# Antibody Fv designs against a Listeria transcriptional regulator

The starting design is an antibody Fv of 227 residues, and the modelling gives it no dependable position on its target, a transcriptional regulator from Listeria (possibly just one domain of that protein). All structures and binding effects described here come from computation, and none has been measured in a laboratory.

Target sequence: MEFLSNKDICLILRKKQTTAYKIIKSLNEEMVDKGYRIVPGYVNKMYFAKRYNLTIESIDNVLKEVTLNDLQPI

Starting design: VH: QVQLQESGPGLVKPSQTLSLTCSFSGFSLSTRGMGVGWIRQPSGKGLEWLAHIDWKDEKYYNPSLKSRLTISKDTSKNQVSLKITSVTAADTAVYFCARGNSKDDAIDDWGQGTLVTVSS VL: DIQMTQSTSSLSASVGDRVTITCRASQDIGDFLSWYQQKPGKAVKLLIYYASNLESGVPSRFSGSGSGTDYTLTISSLQQEDFATYFCLQSFHMPLTFGQGTKLEIK

Modelled complex:
């Protein structure tokens, strides 16, 4: 399953949660219009990458960087 | 039913501007998610995507043709136009217009194509 | 640019045969792949969108499969009207790019 949460969108786009929510809603409305099922509150990762002209690698690198910082206590 | 038809000059001399018009029916570019694009096919060769214009008047161009392309629409006339400047023999092809949305998941309705020959 | 490769330029087959046509992308395109049929003098016809969804009005003998970089169009029992050239198109990133085409000829 390849979905991005509101938190993920905030990290990737450097936006506040309210803006990320609007982005997710807008993208999911586009997907519903195309006849595809969605998961409310989440966005399909590949569709997000398509719409924002991002590579999957760049998205993954942002999310991995945050995870590594969280897991490196001193 | 959705129909698209291309019209163009047939023959164009090198260095001139090629102007193409797509007339369509059965849908409107005022409808959310709708768009019209242009594709060409040189004789015996593959298809090349050229440009797309959507319901929001957002325009998308193949960068390989750089700034030679201009796409525009007239929503009230159900028409989309493409101009290609400074044509050469490499621009000889069958030109298609086709319907898709601005994200172009698929190109669902195509015109039958019009041949344009660039020759002196 | 994302390159789309159809490794087979032509195939010969007989009515009733099962035919597969493949398309490979130079990178993961997330199922943003569609299949088209082209016949001389006819408008190009959409067969399959989003890798596996059958377009309305297209016979059920056509199907699409694959993911990531490797995609396949299958015709389960070839009919006389299916002799044509078939193209894939990626719509993940611009510019949109087509495969070179596979011509399906009668044996």
């Amino acid at each position: 399953m390849e979905f991005l949460s509101n938190k993920d969108i905030c990290l990737i786009l450097r936006k506040k949660q309210t803006t990320a929510y609007k982005i997710i809603k807008s993208l999911n409305e586009e997907m519903v219009d195309k006849g595809y099922r969605i998961v409310p509150g989440y966005v399909n990762k590949m569709y997000f990458a398509k719409r924002y002209n991002l590579t999957i690698e760049s998205i993954d690198n942002v999310l991995k960087e945050v995870t590594l910082n969280d897991l490196q206590p001193i | 039913q959705v129909q698209l038809q291309e019209s163009g000059p047939g023959l164009v001399k090198p260095s001139q501007t090629l102007s193409l018009t797509c007339s369509f029916s059965g849908f409107s570019l005022s409808t959310r998610g709708m768009g019209v694009g242009w594709i060409r096919q040189p004789s015996g060769k593959g298809l090349e995507w050229l440009a797309h214009i959507d319901w929001k008047d957002e325009k998308y161009y193949n960068p390989s043709l750089k700034s030679r392309l201009t796409i525009s629409k007239d929503t009230s006339k159900n028409q989309v136009s493409l101009k290609i400047t400074s044509v050469t023999a490499a621009d000889t092809a069958v030109y298609f217009c086709a319907r898709g949305n601005s994200k172009d998941d698929a190109i669902d309705d195509w015109g039958q194509g019009t041949l344009v020959t660039v020759s002196s | 640019d994302i390159q789309m490769t159809q490794s087979t330029s032509s195939l010969s087959a007989s009515v009733g045969d099962r035919v597969t046509i493949t398309c490979r992308a130079s990178q993961d395109i997330g199922d943003f792949l569609s299949w088209y049929q082209q016949k001389p003098g006819k408008a190009v016809k959409l067969l399959i969108y989003y890798a596996s969804n059958l377009e309305s009005g297209v016979p059920s003998r056509f199907s699409g499969s694959g993911s990531g970089t490797d995609y396949t169009l299958t015709i389960s029992s070839l009919q006389q009207e299916d002799f044509a050239t078939y193209f894939c198109l990626q719509s993940f990133h611009m510019p949109l790019t087509f495969g070179q085409g596979t011509k399906l000829e009668i044996k």

Binder residues are labelled VH or VL and numbered sequentially along each chain, without an antibody numbering scheme. Each design is built on and compared with the incumbent, the best design up to that point.

## CDR-L3 and the heavy-chain loops

The first design has lysine in place of VL Ser91, in CDR-L3, and is computed to be unfavorable. A small hydroxyl side chain gives way to a long, positively charged one. Neither version settles on the target, so there are no reliable contacts to explain the decline.

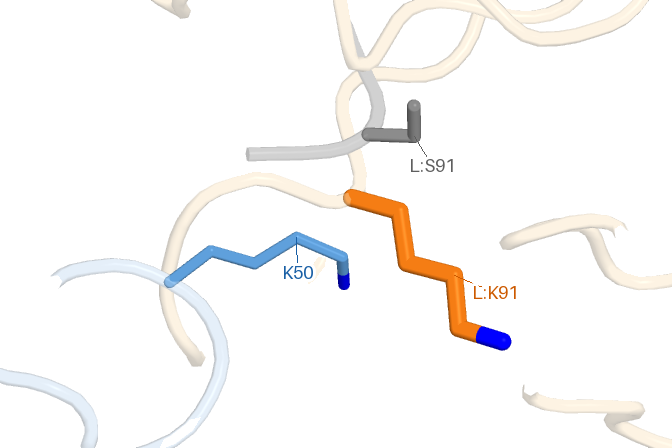
Lysine in place of VL Ser91 near target Lys50, with the old side chain in gray, the new one in orange and target residues in blue. The close-ups each come from a single predicted structure, whose polar contacts are dashed; the description keeps to bonds found in a majority of the models.

Glycine in place of VH Arg32 (CDR-H1), together with leucine in place of VH Lys103 (CDR-H3), is also computed to be unfavorable. The pair removes positive charge from both loops, but the Fv's placement stays uncertain and neither replacement can be singled out.

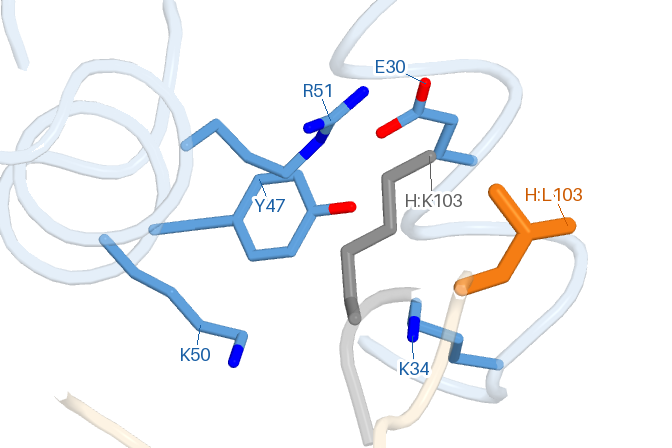
Leucine in place of VH Lys103, with target Glu30, Lys34, Tyr47, Lys50 and Arg51.

An unfavorable result is computed for tryptophan in place of VH Asn101 (CDR-H3) combined with glutamine in place of VL Ser91. Both add bulk without producing a defined complex. Each design that enlarges VL Ser91 does worse, which may indicate a preference for a small residue, although here the tryptophan could equally be responsible.

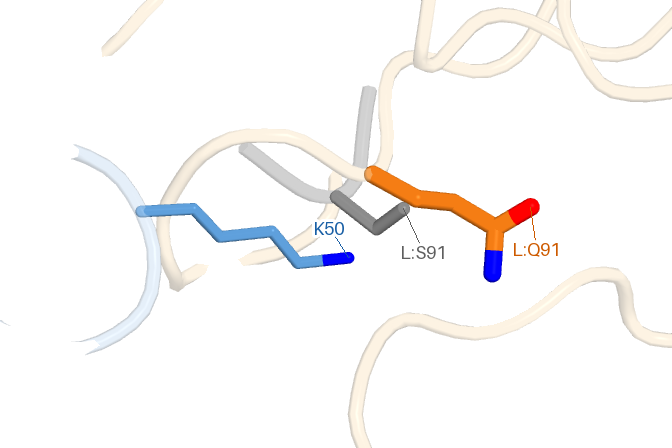
Glutamine in place of VL Ser91, with target Lys50.

With lysine in place of VH Arg32 and aspartate in place of VH Asn101, the change is computed to be about neutral. The first replacement preserves a positive charge, and the second adds a negative one with little change of shape. The binding mode remains unresolved, and the starting design stays the incumbent.

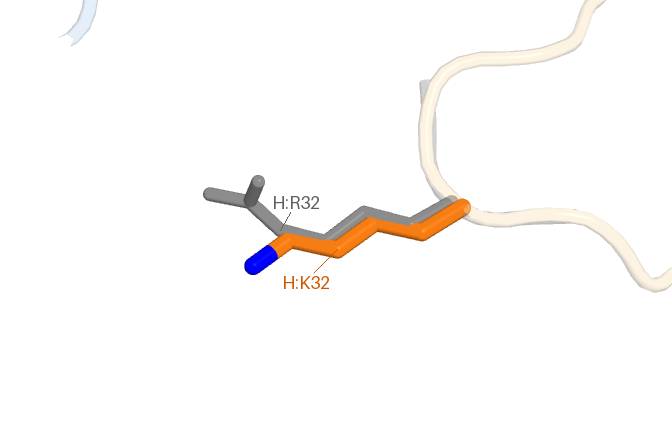
Lysine in place of VH Arg32, with the old binder laid onto the new pose and no target residue near enough to draw.

Leucine in place of VL His93, in CDR-L3, is computed to be favorable, and this design becomes the incumbent. The Fv now takes up a well-defined position, with the leucine lying against the target loop of Asn53, Leu54 and Thr55. A flexible aliphatic side chain probably fits the nonpolar parts of that loop better than a polar imidazole ring does. Leucine is carried forward.

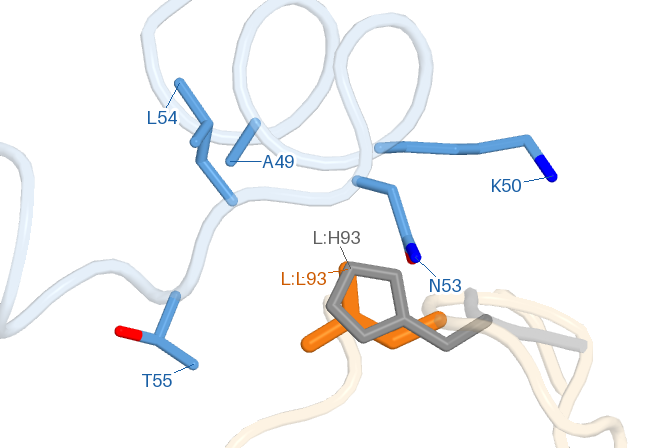
Leucine in place of VL His93, with target Ala49, Lys50, Asn53, Leu54 and Thr55.

## CDR-H3 and the loops around it

Serine in place of VH Asp105, in CDR-H3, is computed to be strongly unfavorable. In the incumbent, the aspartate forms salt bridges with Lys34 and Lys50, both on target helices, and also rests against the latter. Serine is shorter and uncharged, and the Fv loses its defined position, suggesting that these salt bridges anchor it.

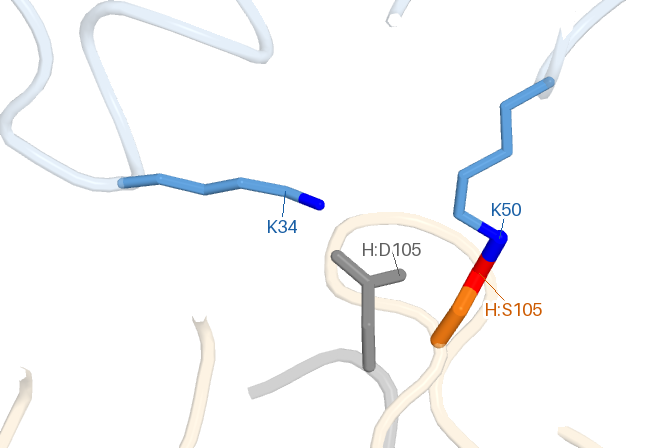
Serine in place of VH Asp105, with target Lys34 and Lys50.

The next design has phenylalanine in place of VL Leu93 and tyrosine in place of VL Met94, a combination computed to be highly unfavorable. Beforehand, the leucine covers target Asn53 through Thr55, while the methionine's backbone hydrogen bonds to target Asn53. Afterward, no trustworthy complex emerges. Adjacent aromatic rings may be too bulky for this part of CDR-L3, but their separate effects are unknown.

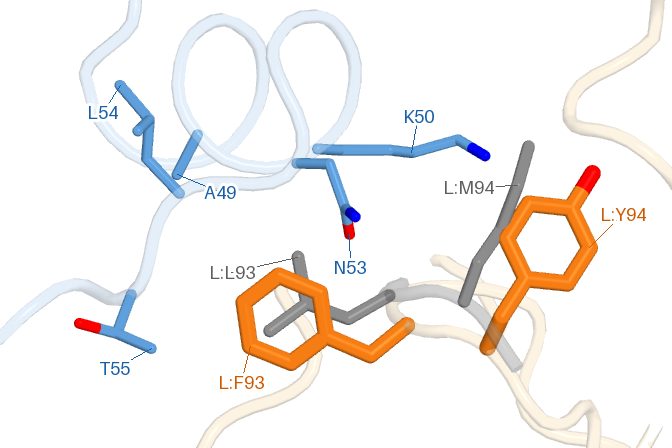
Phenylalanine in place of VL Leu93 and tyrosine in place of VL Met94, with target Ala49, Lys50, Asn53, Leu54 and Thr55.

A large unfavorable effect is computed for asparagine in place of VH Asp105. Asparagine has nearly the shape of aspartate and can still hydrogen bond, but it cannot form salt bridges with target Lys34 and Lys50. The placement becomes uncertain just as it does with serine, which points to negative charge as the property that matters.

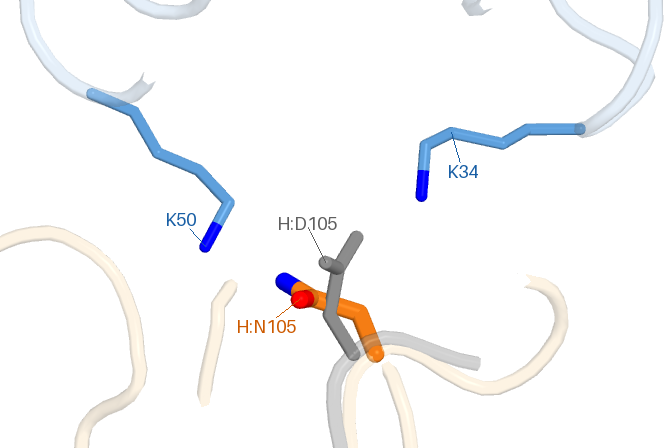
Asparagine in place of VH Asp105, laid onto the earlier design's pose, with target Lys34 and Lys50.

Aspartate in place of VH Tyr60 (CDR-H2), paired with leucine in place of VL Met94, is computed to be very unfavorable. The tyrosine makes no consistent contact with the target, and the methionine reaches target Asn53 through its backbone, which leucine shares. The contacts therefore do not explain why the Fv no longer settles. Either replacement might act indirectly, through loop shape or the way VH and VL fit together.

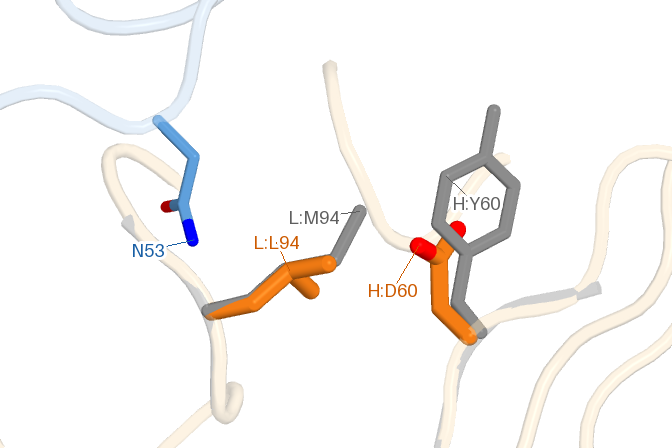
Leucine in place of VL Met94 and aspartate in place of VH Tyr60, laid onto the earlier design's pose, with target Asn53.

## The light-chain loops

Glutamate in place of VL Asp28 (CDR-L1), along with serine in place of VH Asp105, is computed to be strongly unfavorable. The incumbent's VL Asp28 touches target Met46, and glutamate keeps the charge on a longer side chain. The variant has no reliable binding mode. Because the serine alone already causes a large loss, presumably by giving up the lysine salt bridges, this design says little about the glutamate.

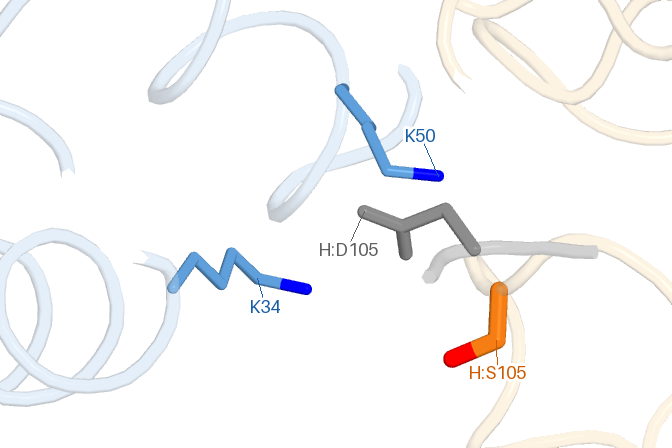
Serine in place of VH Asp105, laid onto the earlier design's pose, with target Lys34 and Lys50.

Glutamate in place of VL Phe32, in CDR-L1, is computed to be unfavorable by a wide margin. The phenyl ring lies against target Lys50. An acid might seem a natural partner for lysine, yet with glutamate the complex becomes ill-defined. Much of a lysine side chain is hydrocarbon, so this position probably needs to supply nonpolar cover, with VH Asp105 already meeting the charge.

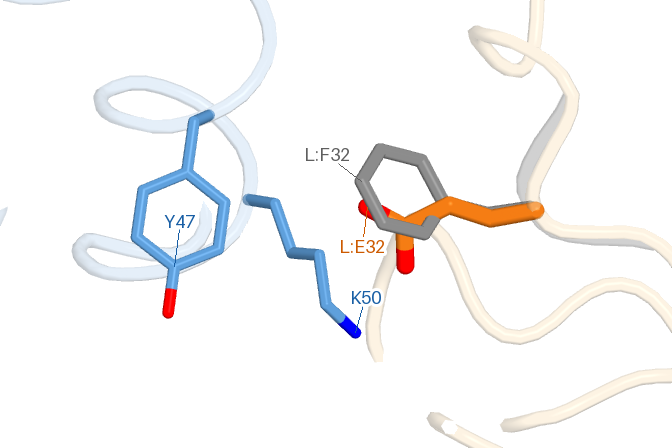
Glutamate in place of VL Phe32, laid onto the earlier design's pose, with target Tyr47 and Lys50.

Isoleucine in place of VL Leu93 is computed to be highly unfavorable. Leucine's contact with target Asn53, Leu54 and Thr55 gives way to an uncertain placement, even though the two residues are isomers of similar hydrophobicity. Isoleucine branches closer to the backbone, so the likely inference is that this spot selects for shape as well as nonpolar character.

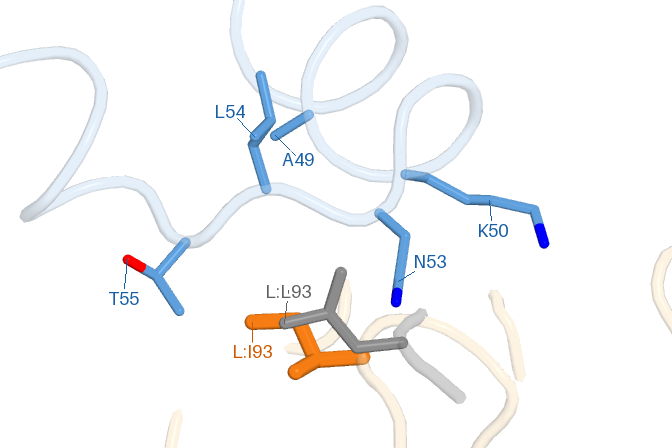
Isoleucine in place of VL Leu93, with target Ala49, Lys50, Asn53, Leu54 and Thr55.

Histidine in place of VL Tyr50, in CDR-L2, is computed to be strongly favorable and gives a new incumbent. The binder's tyrosine simply leans against Tyr36, in a target loop. Histidine keeps that contact and adds a hydrogen bond to the same residue. Its smaller ring plausibly puts a polar atom where the target can use it. The histidine is carried forward alongside VL Leu93.

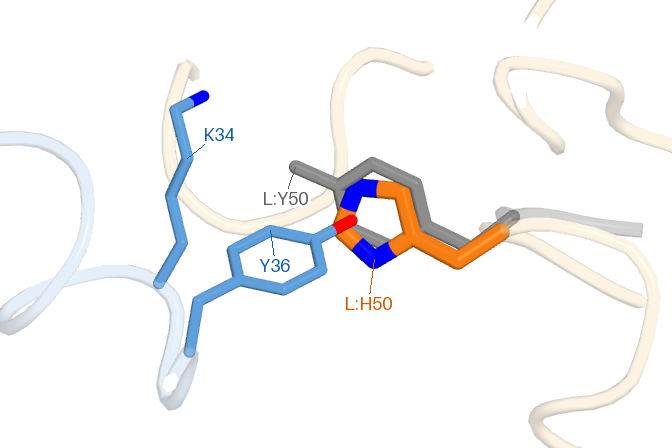
Histidine in place of VL Tyr50, with target Lys34 and Tyr36.

For phenylalanine in place of VL Leu93 with isoleucine in place of VL Met94, the computed effect is very unfavorable. In the current incumbent, the leucine contacts target Asn53 and Thr55, and the methionine retains its backbone hydrogen bond to Asn53. The variant cannot be placed with confidence. Both designs containing this phenylalanine fare badly, but both also replace VL Met94, so the ring cannot be blamed alone.

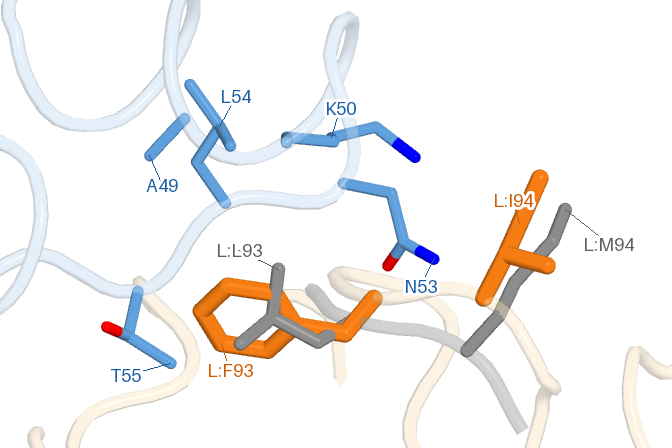
Phenylalanine in place of VL Leu93 and isoleucine in place of VL Met94, with target Ala49, Lys50, Asn53, Leu54 and Thr55.

## CDR-H1, CDR-L1 and CDR-L2

Histidine in place of VH Arg32 is computed to be roughly neutral, and the incumbent stands. The arginine forms a salt bridge with Asp33 on a target helix, whereas histidine makes no lasting contact. Unlike the salt bridges of VH Asp105, this one appears dispensable, perhaps because water competes well for it.

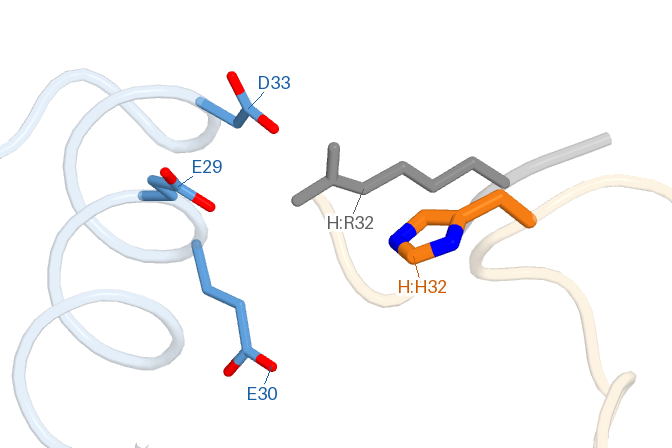
Histidine in place of VH Arg32, with target Glu29, Glu30 and Asp33.

Tryptophan in place of VL Phe32, together with arginine in place of VL His50, is computed to be favorable, and both replacements are kept. Where phenylalanine touches only target Lys50, the larger indole also reaches Met46 and Tyr47. Arginine stays against target Tyr36 but trades histidine's hydrogen bond for one to the backbone of target Lys34. Elsewhere, VL Asp28 regains contact with target Met46, and VH Lys56 is no longer close to the like-charged target Arg51. Broader nonpolar contact and reduced repulsion could both help, but the gain cannot be divided between the replacements.

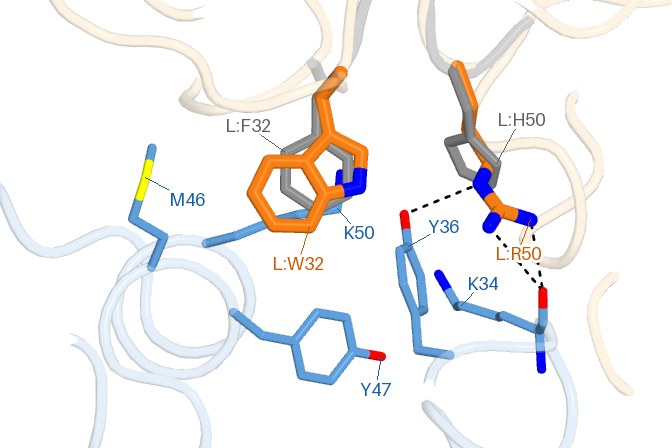
Tryptophan in place of VL Phe32 and arginine in place of VL His50, with target Lys34, Tyr36, Met46, Tyr47 and Lys50.

## The whole interface

This last incumbent is the best design overall. It has a confidently modelled interface and is computed to be far more favorable than the starting design. It differs from the start only in VL, at Trp32, Arg50 and Leu93.

Final design: VH: QVQLQESGPGLVKPSQTLSLTCSFSGFSLSTRGMGVGWIRQPSGKGLEWLAHIDWKDEKYYNPSLKSRLTISKDTSKNQVSLKITSVTAADTAVYFCARGNSKDDAIDDWGQGTLVTVSS VL: DIQMTQSTSSLSASVGDRVTITCRASQDIGDWLSWYQQKPGKAVKLLIYRASNLESGVPSRFSGSGSGTDYTLTISSLQQEDFATYFCLQSFLMPLTFGQGTKLEIK

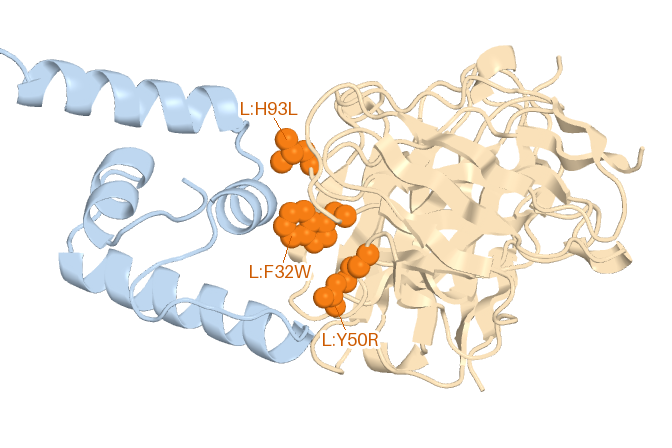
The final complex, with the target in pale blue, the binder in pale orange and the side chains that differ from the start as orange spheres.

The predictions favor a binder that meets both the charge and the hydrocarbon of the target's lysines. Aspartate at VH 105 pairs with target Lys34 and Lys50, while an aromatic residue at VL 32 covers Lys50 and, as tryptophan, extends to Met46 and Tyr47. VL Phe92, never varied, adds nonpolar contact with target Met46, Ala49, Lys50 and Ile56.

At the target's loops, the predictions favor leucine at VL 93, against Asn53 and Thr55. At VL 50 they favor a side chain that lies against target Tyr36 and also hydrogen bonds nearby, either histidine or, in company with VL Trp32, arginine. VL Asp31 hydrogen bonds to target Tyr36 as well. The backbones of VH Ser102, VL Ser91 and VL Met94 bond to target Lys34, Lys50 and Asn53 respectively, so preserving those loop shapes is likely to matter.

The predictions argue against a neutral residue at VH 105, an acid at VL 32, and isoleucine or the original histidine at VL 93. Enlarging VL Ser91 and replacing VL Met94 also look risky, though the former is tried only before the Fv has a defined position and the latter only alongside other replacements. The salt bridge from VH Arg32 to target Asp33 can be given up at little predicted cost.